The target is a DinB family protein from a Saprospiraceae bacterium.

Target sequence: MSIQSNLTITIQNRKAFKKILDSLSIEQINKIPQGFNNNIIWNAAHVLSIQQMLTYALGNLPFTLPKDQILEFNMGTRPQKEYVDEFIDQIKSQFFSTHDQLVQDISENKFETFNPFMTAIKVEVINIETAIAFNQYHEALHMGYMLNIRRFL

Starting minibinder sequence: MKEVVKEFEKLVKGTKYETLFKFLLKESAEPKNGPYNMLINVAQFSDDEEDKELAKKLKKVMKKHGLDK

Predicted starting complex, target first:
Amino acid sequence: MSIQSNLTITIQNRKAFKKILDSLSIEQINKIPQGFNNNIIWNAAHVLSIQQMLTYALGNLPFTLPKDQILEFNMGTRPQKEYVDEFIDQIKSQFFSTHDQLVQDISENKFETFNPFMTAIKVEVINIETAIAFNQYHEALHMGYMLNIRRFL
Amino acid sequence: MKEVVKEFEKLVKGTKYETLFKFLLKESAEPKNGPYNMLINVAQFSDDEEDKELAKKLKKVMKKHGLDK
Repeated sequence: MSIQSNLTITIQNRKAFKKILDSLSIEQINKIPQGFNNNIIWNAAHVLSIQQMLTYALGNLPFTLPKDQILEFNMGTRPQKEYVDEFIDQIKSQFFSTHDQLVQDISENKFETFNPFMTAIKVEVINIETAIAFNQYHEALHMGYMLNIRRFL
Repeated sequence: MKEVVKEFEKLVKGTKYETLFKFLLKESAEPKNGPYNMLINVAQFSDDEEDKELAKKLKKVMKKHGLDK
């Protein structure tokens, strides 16, 4: 699958994330339903954190998001607080700004070196091409989690 | 690679990087340098001088074990 095809699917999936956030109240976005360990906003922010890890962290480049935000929603975390509308709006905006910046950085050949990472499902990320392919999978997985959480809101 | 893991664990214990390192290792089916390099880069690109110092210490561990090539 080409870089362009993966990027096209990812931006459409991010548009779907924004639609989910737009469709819910602030109370619903923050709710951790019974039987769940996280909420809508955590999953939305988590895809941003992992995109940065798979591309910029493995690619030896500075993050394009605040490091504390990346850490707050990274692997093994849970929602730390009730997030306000300003933060939700920030996440919605970052869906597009981080994607656009990644597309630009790829077109400028900034990913000259890359650290291999073997994922839990035995797909090895070895360059920017494999990173964006795995990231597409990962963001789609969290879309599924958000849709499931939404059923209980 | 257990010795490298133990040294990293000691350095990140009690920091905000402890959880991240634990899950980087858990989410890698065959640990190579990926989890170590991810952690180092998260710390070194921080505005916090304490985090940058942590990154330097982590890089020294990599060099000690011949993993910095």

All structures and effects on binding described here are computed, and none has been tested by experiment.

The first candidate carries Y17I, E27Y and D51E, and its predicted affinity falls. Binder I17 still rests against target L71, and E51 keeps the salt bridge to target K67. Y27, however, only leans on target A120, whereas E27 lay against target M75 and formed a backbone hydrogen bond with A120. Binder K16, T19 and L20 also lose contacts. This loosening may explain the result, though no single replacement can be blamed. The starting design remains the running best.

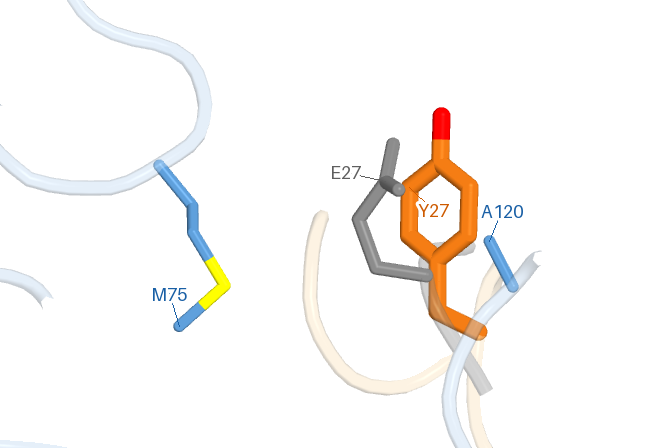
E27Y beside target M75 and A120, with the old side chain gray, the new one orange and target residues blue. Dashes in these pictures mark polar contacts in a single prediction; the text counts only contacts that most of the models share.

T19K, A29K and A43S together come out behind in the prediction. Binder A29, in a loop, lay against target A120 and made a backbone hydrogen bond with target M118; K29 holds neither contact, and binder E27 loses its hold as well. K19 only grazes target G76, while position 43 stays out of the interface. A plausible reading is that the long lysine unsettles a loop that needs to lie close to the target.

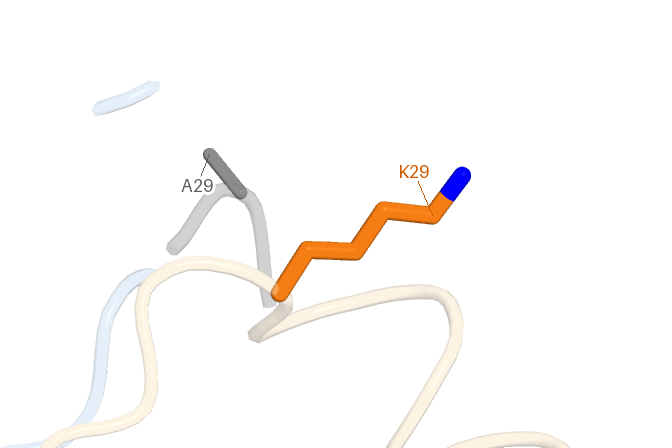
A29K, with the old binder laid onto the new pose and no target residue near enough to draw.

Combining L20Q with F45L is predicted to be strongly deleterious. In the running best, binder L20 sits against target M53 and N74, and F45 covers target N60, L61 and P62. The candidate yields no reliable pose, so its contacts cannot be read. Making one nonpolar contact polar while shrinking another may remove too much of the surface that holds the binder in place.

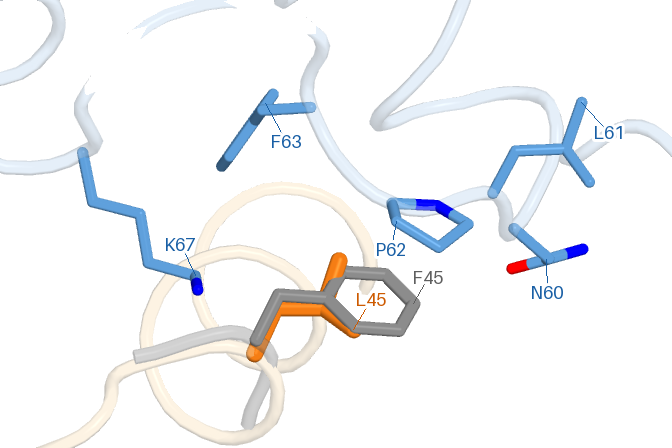
F45L with target N60, L61, P62, F63 and K67.

With F23N and E27N, predicted affinity rises. Binder F23 simply lay over target M75 and G76 from the second helix; N23 keeps that contact and adds a hydrogen bond to the M75 backbone. N27 preserves the contact with M75 and the backbone bond to target A120. Elsewhere, binder Y17 trades its contact with target L71 for a hydrogen bond to target K67. A small amide seems well suited to the exposed backbone here, although the two effects cannot be separated. Both replacements enter the running best.

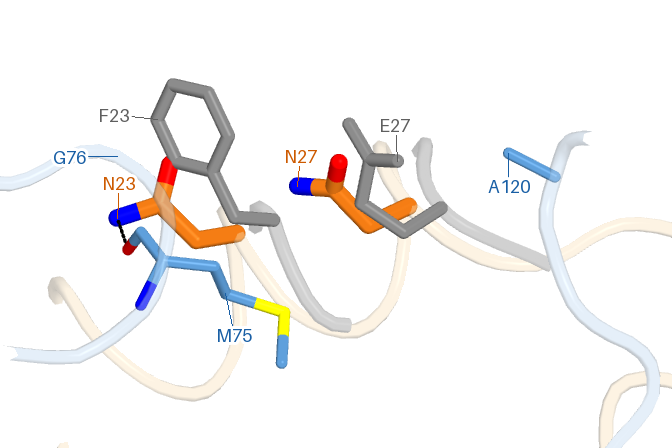
E27N and F23N alongside target M75, G76 and A120.

The pair S28N and A29L is computed to be unfavorable. Binder N28 hydrogen-bonds to the backbone of target M118 but gives up the contact S28 had with target F117. L29 loses the backbone bond to M118, and binder N23 loses its bond to target M75. As with lysine, a larger residue at position 29 accompanies the loss of backbone pairing, which suggests that there is little room there.

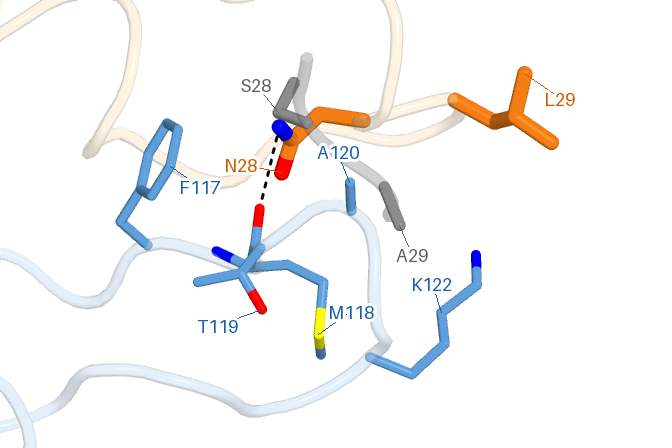
S28N and A29L near target F117, M118, T119, A120 and K122.

D51W alone makes predicted affinity fall steeply. Binder D51, on the fourth helix, forms a salt bridge with target K67. Tryptophan cannot supply that charge and finds no lasting contact of its own, and binder V42 also loses touch with K67. The lysine appears to need an acidic partner at this position.

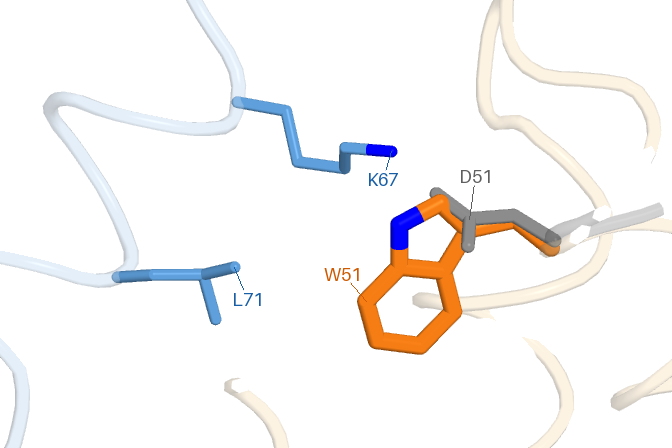
D51W with target K67 and L71.

A candidate bearing Y17E, E30N and F45Y comes out behind in the prediction. Locally, each replacement looks reasonable: binder E17 turns a hydrogen bond with target K67 into a salt bridge, N30 settles against target M118, and Y45 adds a hydrogen bond to the backbone of target N60. Yet binder A29 shifts its backbone bond from M118 to target T119, and binder S46 loses its bond to K67. These rearrangements may offset the gains, but the contacts give no clear cause.

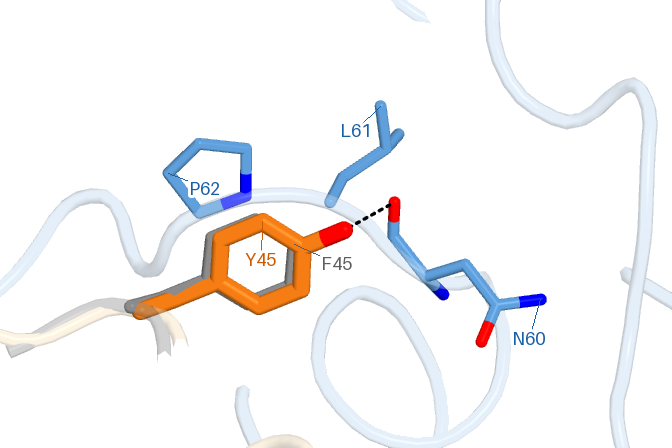
F45Y against target N60, L61 and P62.

L24I, N33V and K69Q are together predicted to be beneficial. Binder I24 lightly touches target M53, M75 and F117, where L24 rested on M75. V33, in the third helix, brushes target N115 and P116, which N33 did not steadily reach, and Q69 stays clear of the target. Nearby, binder E30 closes on target M118, K32 meets P116, and G34 forms a backbone hydrogen bond with P116. Better seating of this stretch probably accounts for the gain, and all three replacements are carried forward.

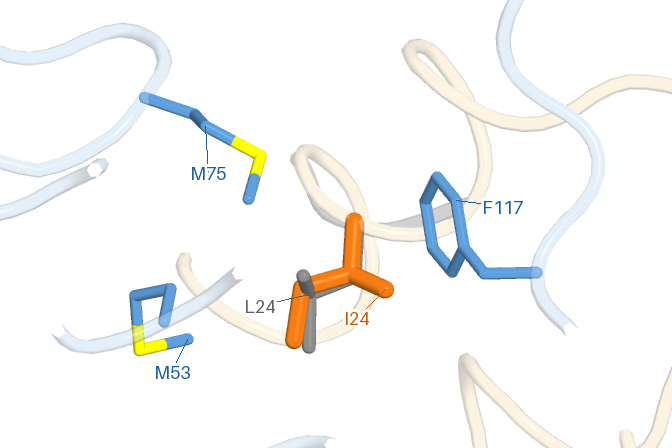
L24I with target M53, M75 and F117.

M38A is computed to be highly unfavorable. From the third helix, binder M38 reaches into a hydrophobic cluster of target M53, L58 and F117. Alanine touches target A57 and L58 but falls short of M53 and F117. Since this is the only replacement, the inference is fairly direct: the site needs a long nonpolar side chain to fill it.

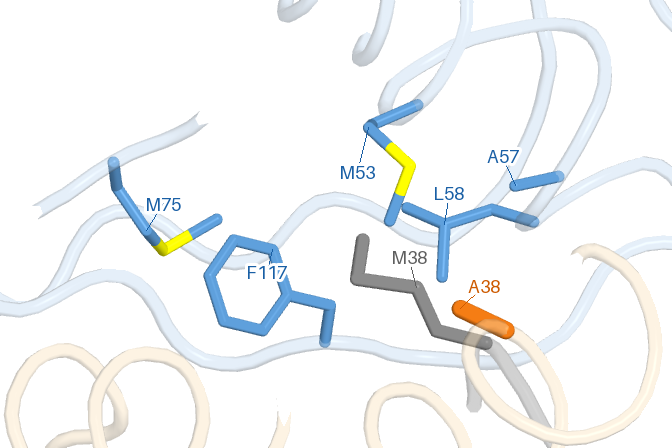
M38A among target M53, A57, L58, M75 and F117.

With V33A and F45W, the candidate comes out far behind in the prediction. Binder A33 retains only a faint contact with target P116. W45 still covers target L61 and P62 but no longer meets target N60. The larger ring may fit this loop poorly, or the smaller residue at 33 may support its neighbors less well; the modest contact changes do not fully explain so large a drop.

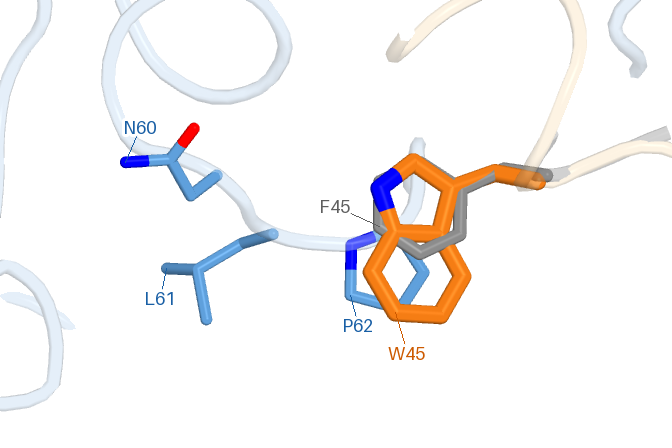
F45W beside target N60, L61 and P62.

The single replacement V42E is predicted to be severely deleterious. Binder V42 sits against target M53, F63 and K67, and with glutamate no dependable pose emerges. Although a lysine is close, the surroundings are largely nonpolar, and the cost of burying a carboxylate there probably outweighs any attraction to it.

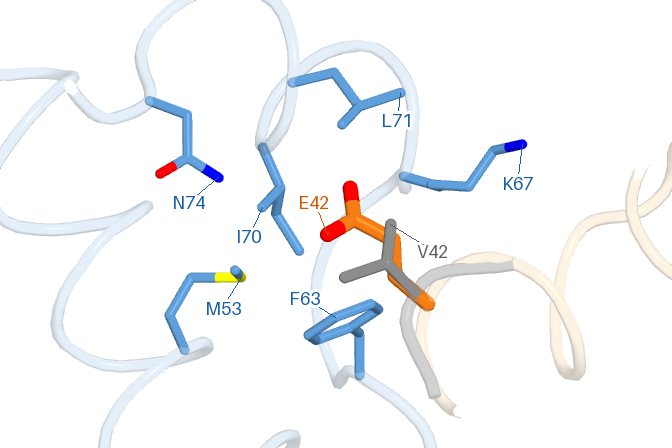
V42E laid onto the earlier design's pose, with target M53, F63, K67, I70, L71 and N74.

Predicted affinity rises with K16E and N37Q. Binder K16, in a loop, held a positive charge close to target K67. E16 makes a salt bridge with that lysine and keeps the contact with target L71, although it now lies near the like charge of target D68. Q37 stays against target N115 without the hydrogen bond that N37 made. The charge reversal is the likelier source of the gain, but it is not tested alone. Both replacements join the running best.

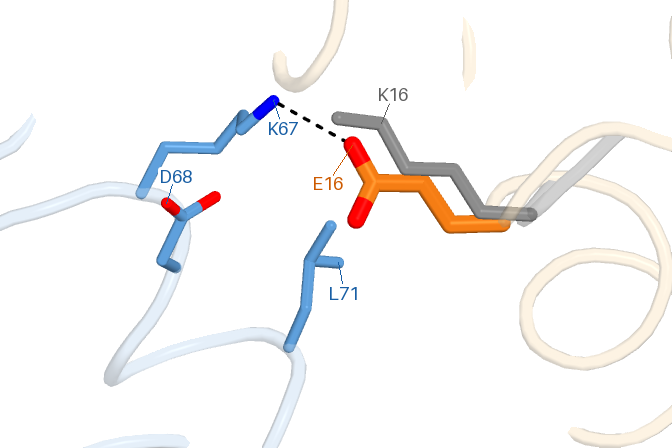
K16E with target K67, D68 and L71.

V42L comes out ahead in the prediction. Binder L42 rests on target F63, while the valine's contacts with target M53 and K67 are no longer seen. Around it, binder F45 now reaches F63 and M38 reaches target A57. Leucine appears to improve the fit of the third helix as a whole, in keeping with a nonpolar site that rejects glutamate. This candidate becomes the running best.

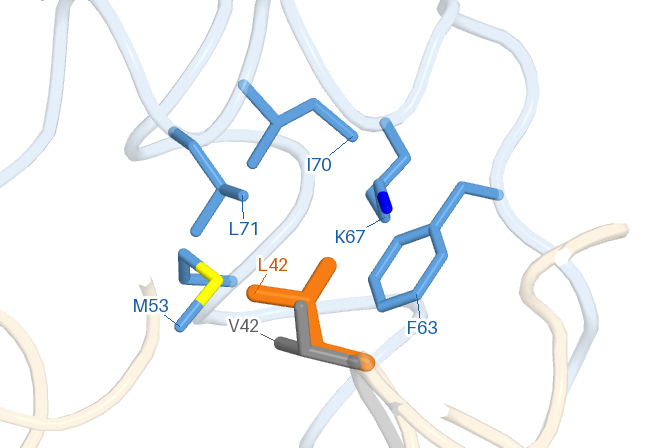
V42L among target M53, F63, K67, I70 and L71.

E30D with D51E, both of which conserve charge, is computed to be unfavorable. Binder D30 still lies on target M118, and E51 still pairs with target K67, so the contacts do not account for the decline. Both candidates containing E51 trail in the prediction, hinting that aspartate's shorter reach fits better, but each carries other changes.

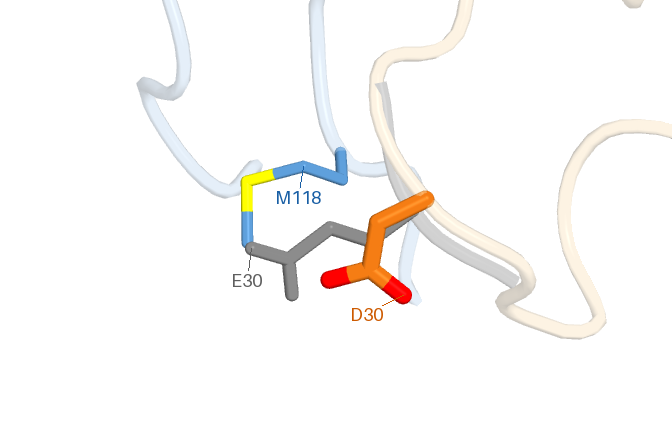
E30D next to target M118.

H65Y is predicted to be essentially neutral. Neither histidine nor tyrosine at this position on the binder's fourth helix makes a persistent contact with the target, so little change is expected. The running best keeps H65.

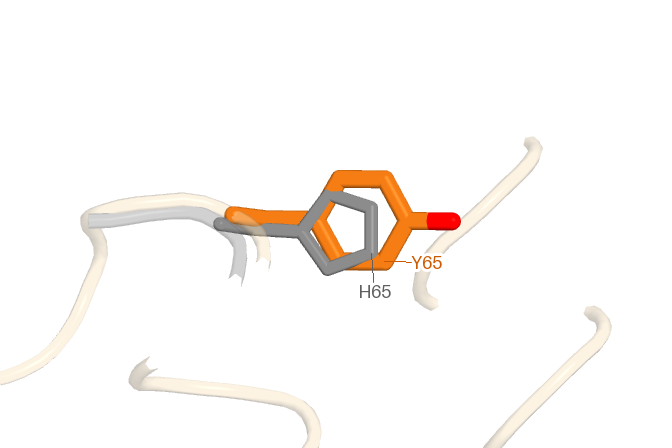
H65Y, with no target residue close enough to be drawn.

S28A leaves predicted affinity about level. Binder A28 keeps the contact with target F117 but lacks the serine's hydrogen bond to the backbone of target M118. That bond evidently adds little, and small size may matter more in this loop. S28 is retained.

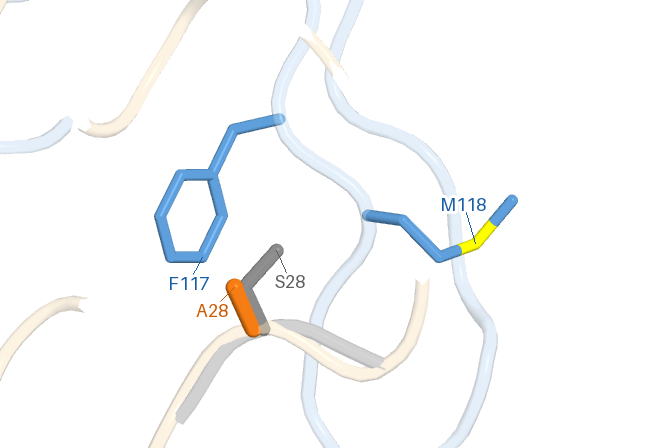
S28A with target F117 and M118.

The best design overall is the one completed by V42L. It carries K16E, F23N, L24I, E27N, N33V, N37Q, V42L and K69Q, has a confidently modeled interface, and comes out far ahead of the start in the prediction.

Final minibinder sequence: MKEVVKEFEKLVKGTEYETLFKNILKNSAEPKVGPYQMLINLAQFSDDEEDKELAKKLKKVMKKHGLDQ

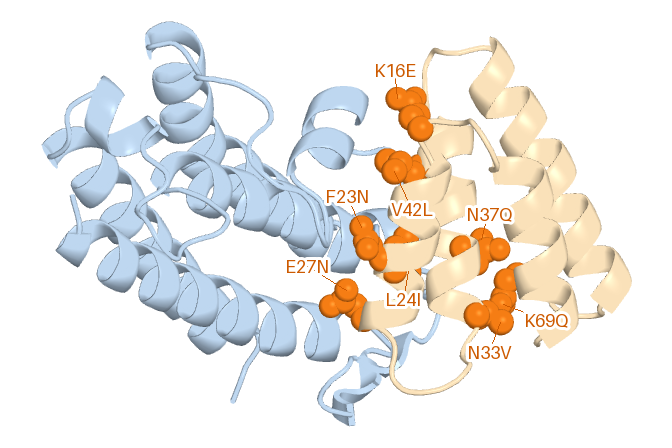
The final complex, with the target pale blue, the binder pale orange and side chains that differ from the start as orange spheres.

The predictions favor a nonpolar center on the binder's third helix: a long side chain such as M38 for target M53, A57, L58 and F117, and leucine at 42 against target F63. Beside them, phenylalanine at 45 covers target N60 through F63, and no candidate that replaces it does as well, though all carry other changes. Target K67 is best met by acidic residues, namely aspartate at binder 51 and probably glutamate at 16.

Around this center, the predictions favor a close fit to the target's backbone. Binder N23 bonds to target M75 through its side chain, while the backbones of N27, A29 and G34 pair with target A120, M118 and P116, with small residues at binder 28 and 29. The changes they most clearly discourage are shortening the side chain at 38, placing a negative charge at 42 and trading the acid at 51 for a bulky ring; with less certainty, they also argue against bulk at 29 and a polar residue at 20.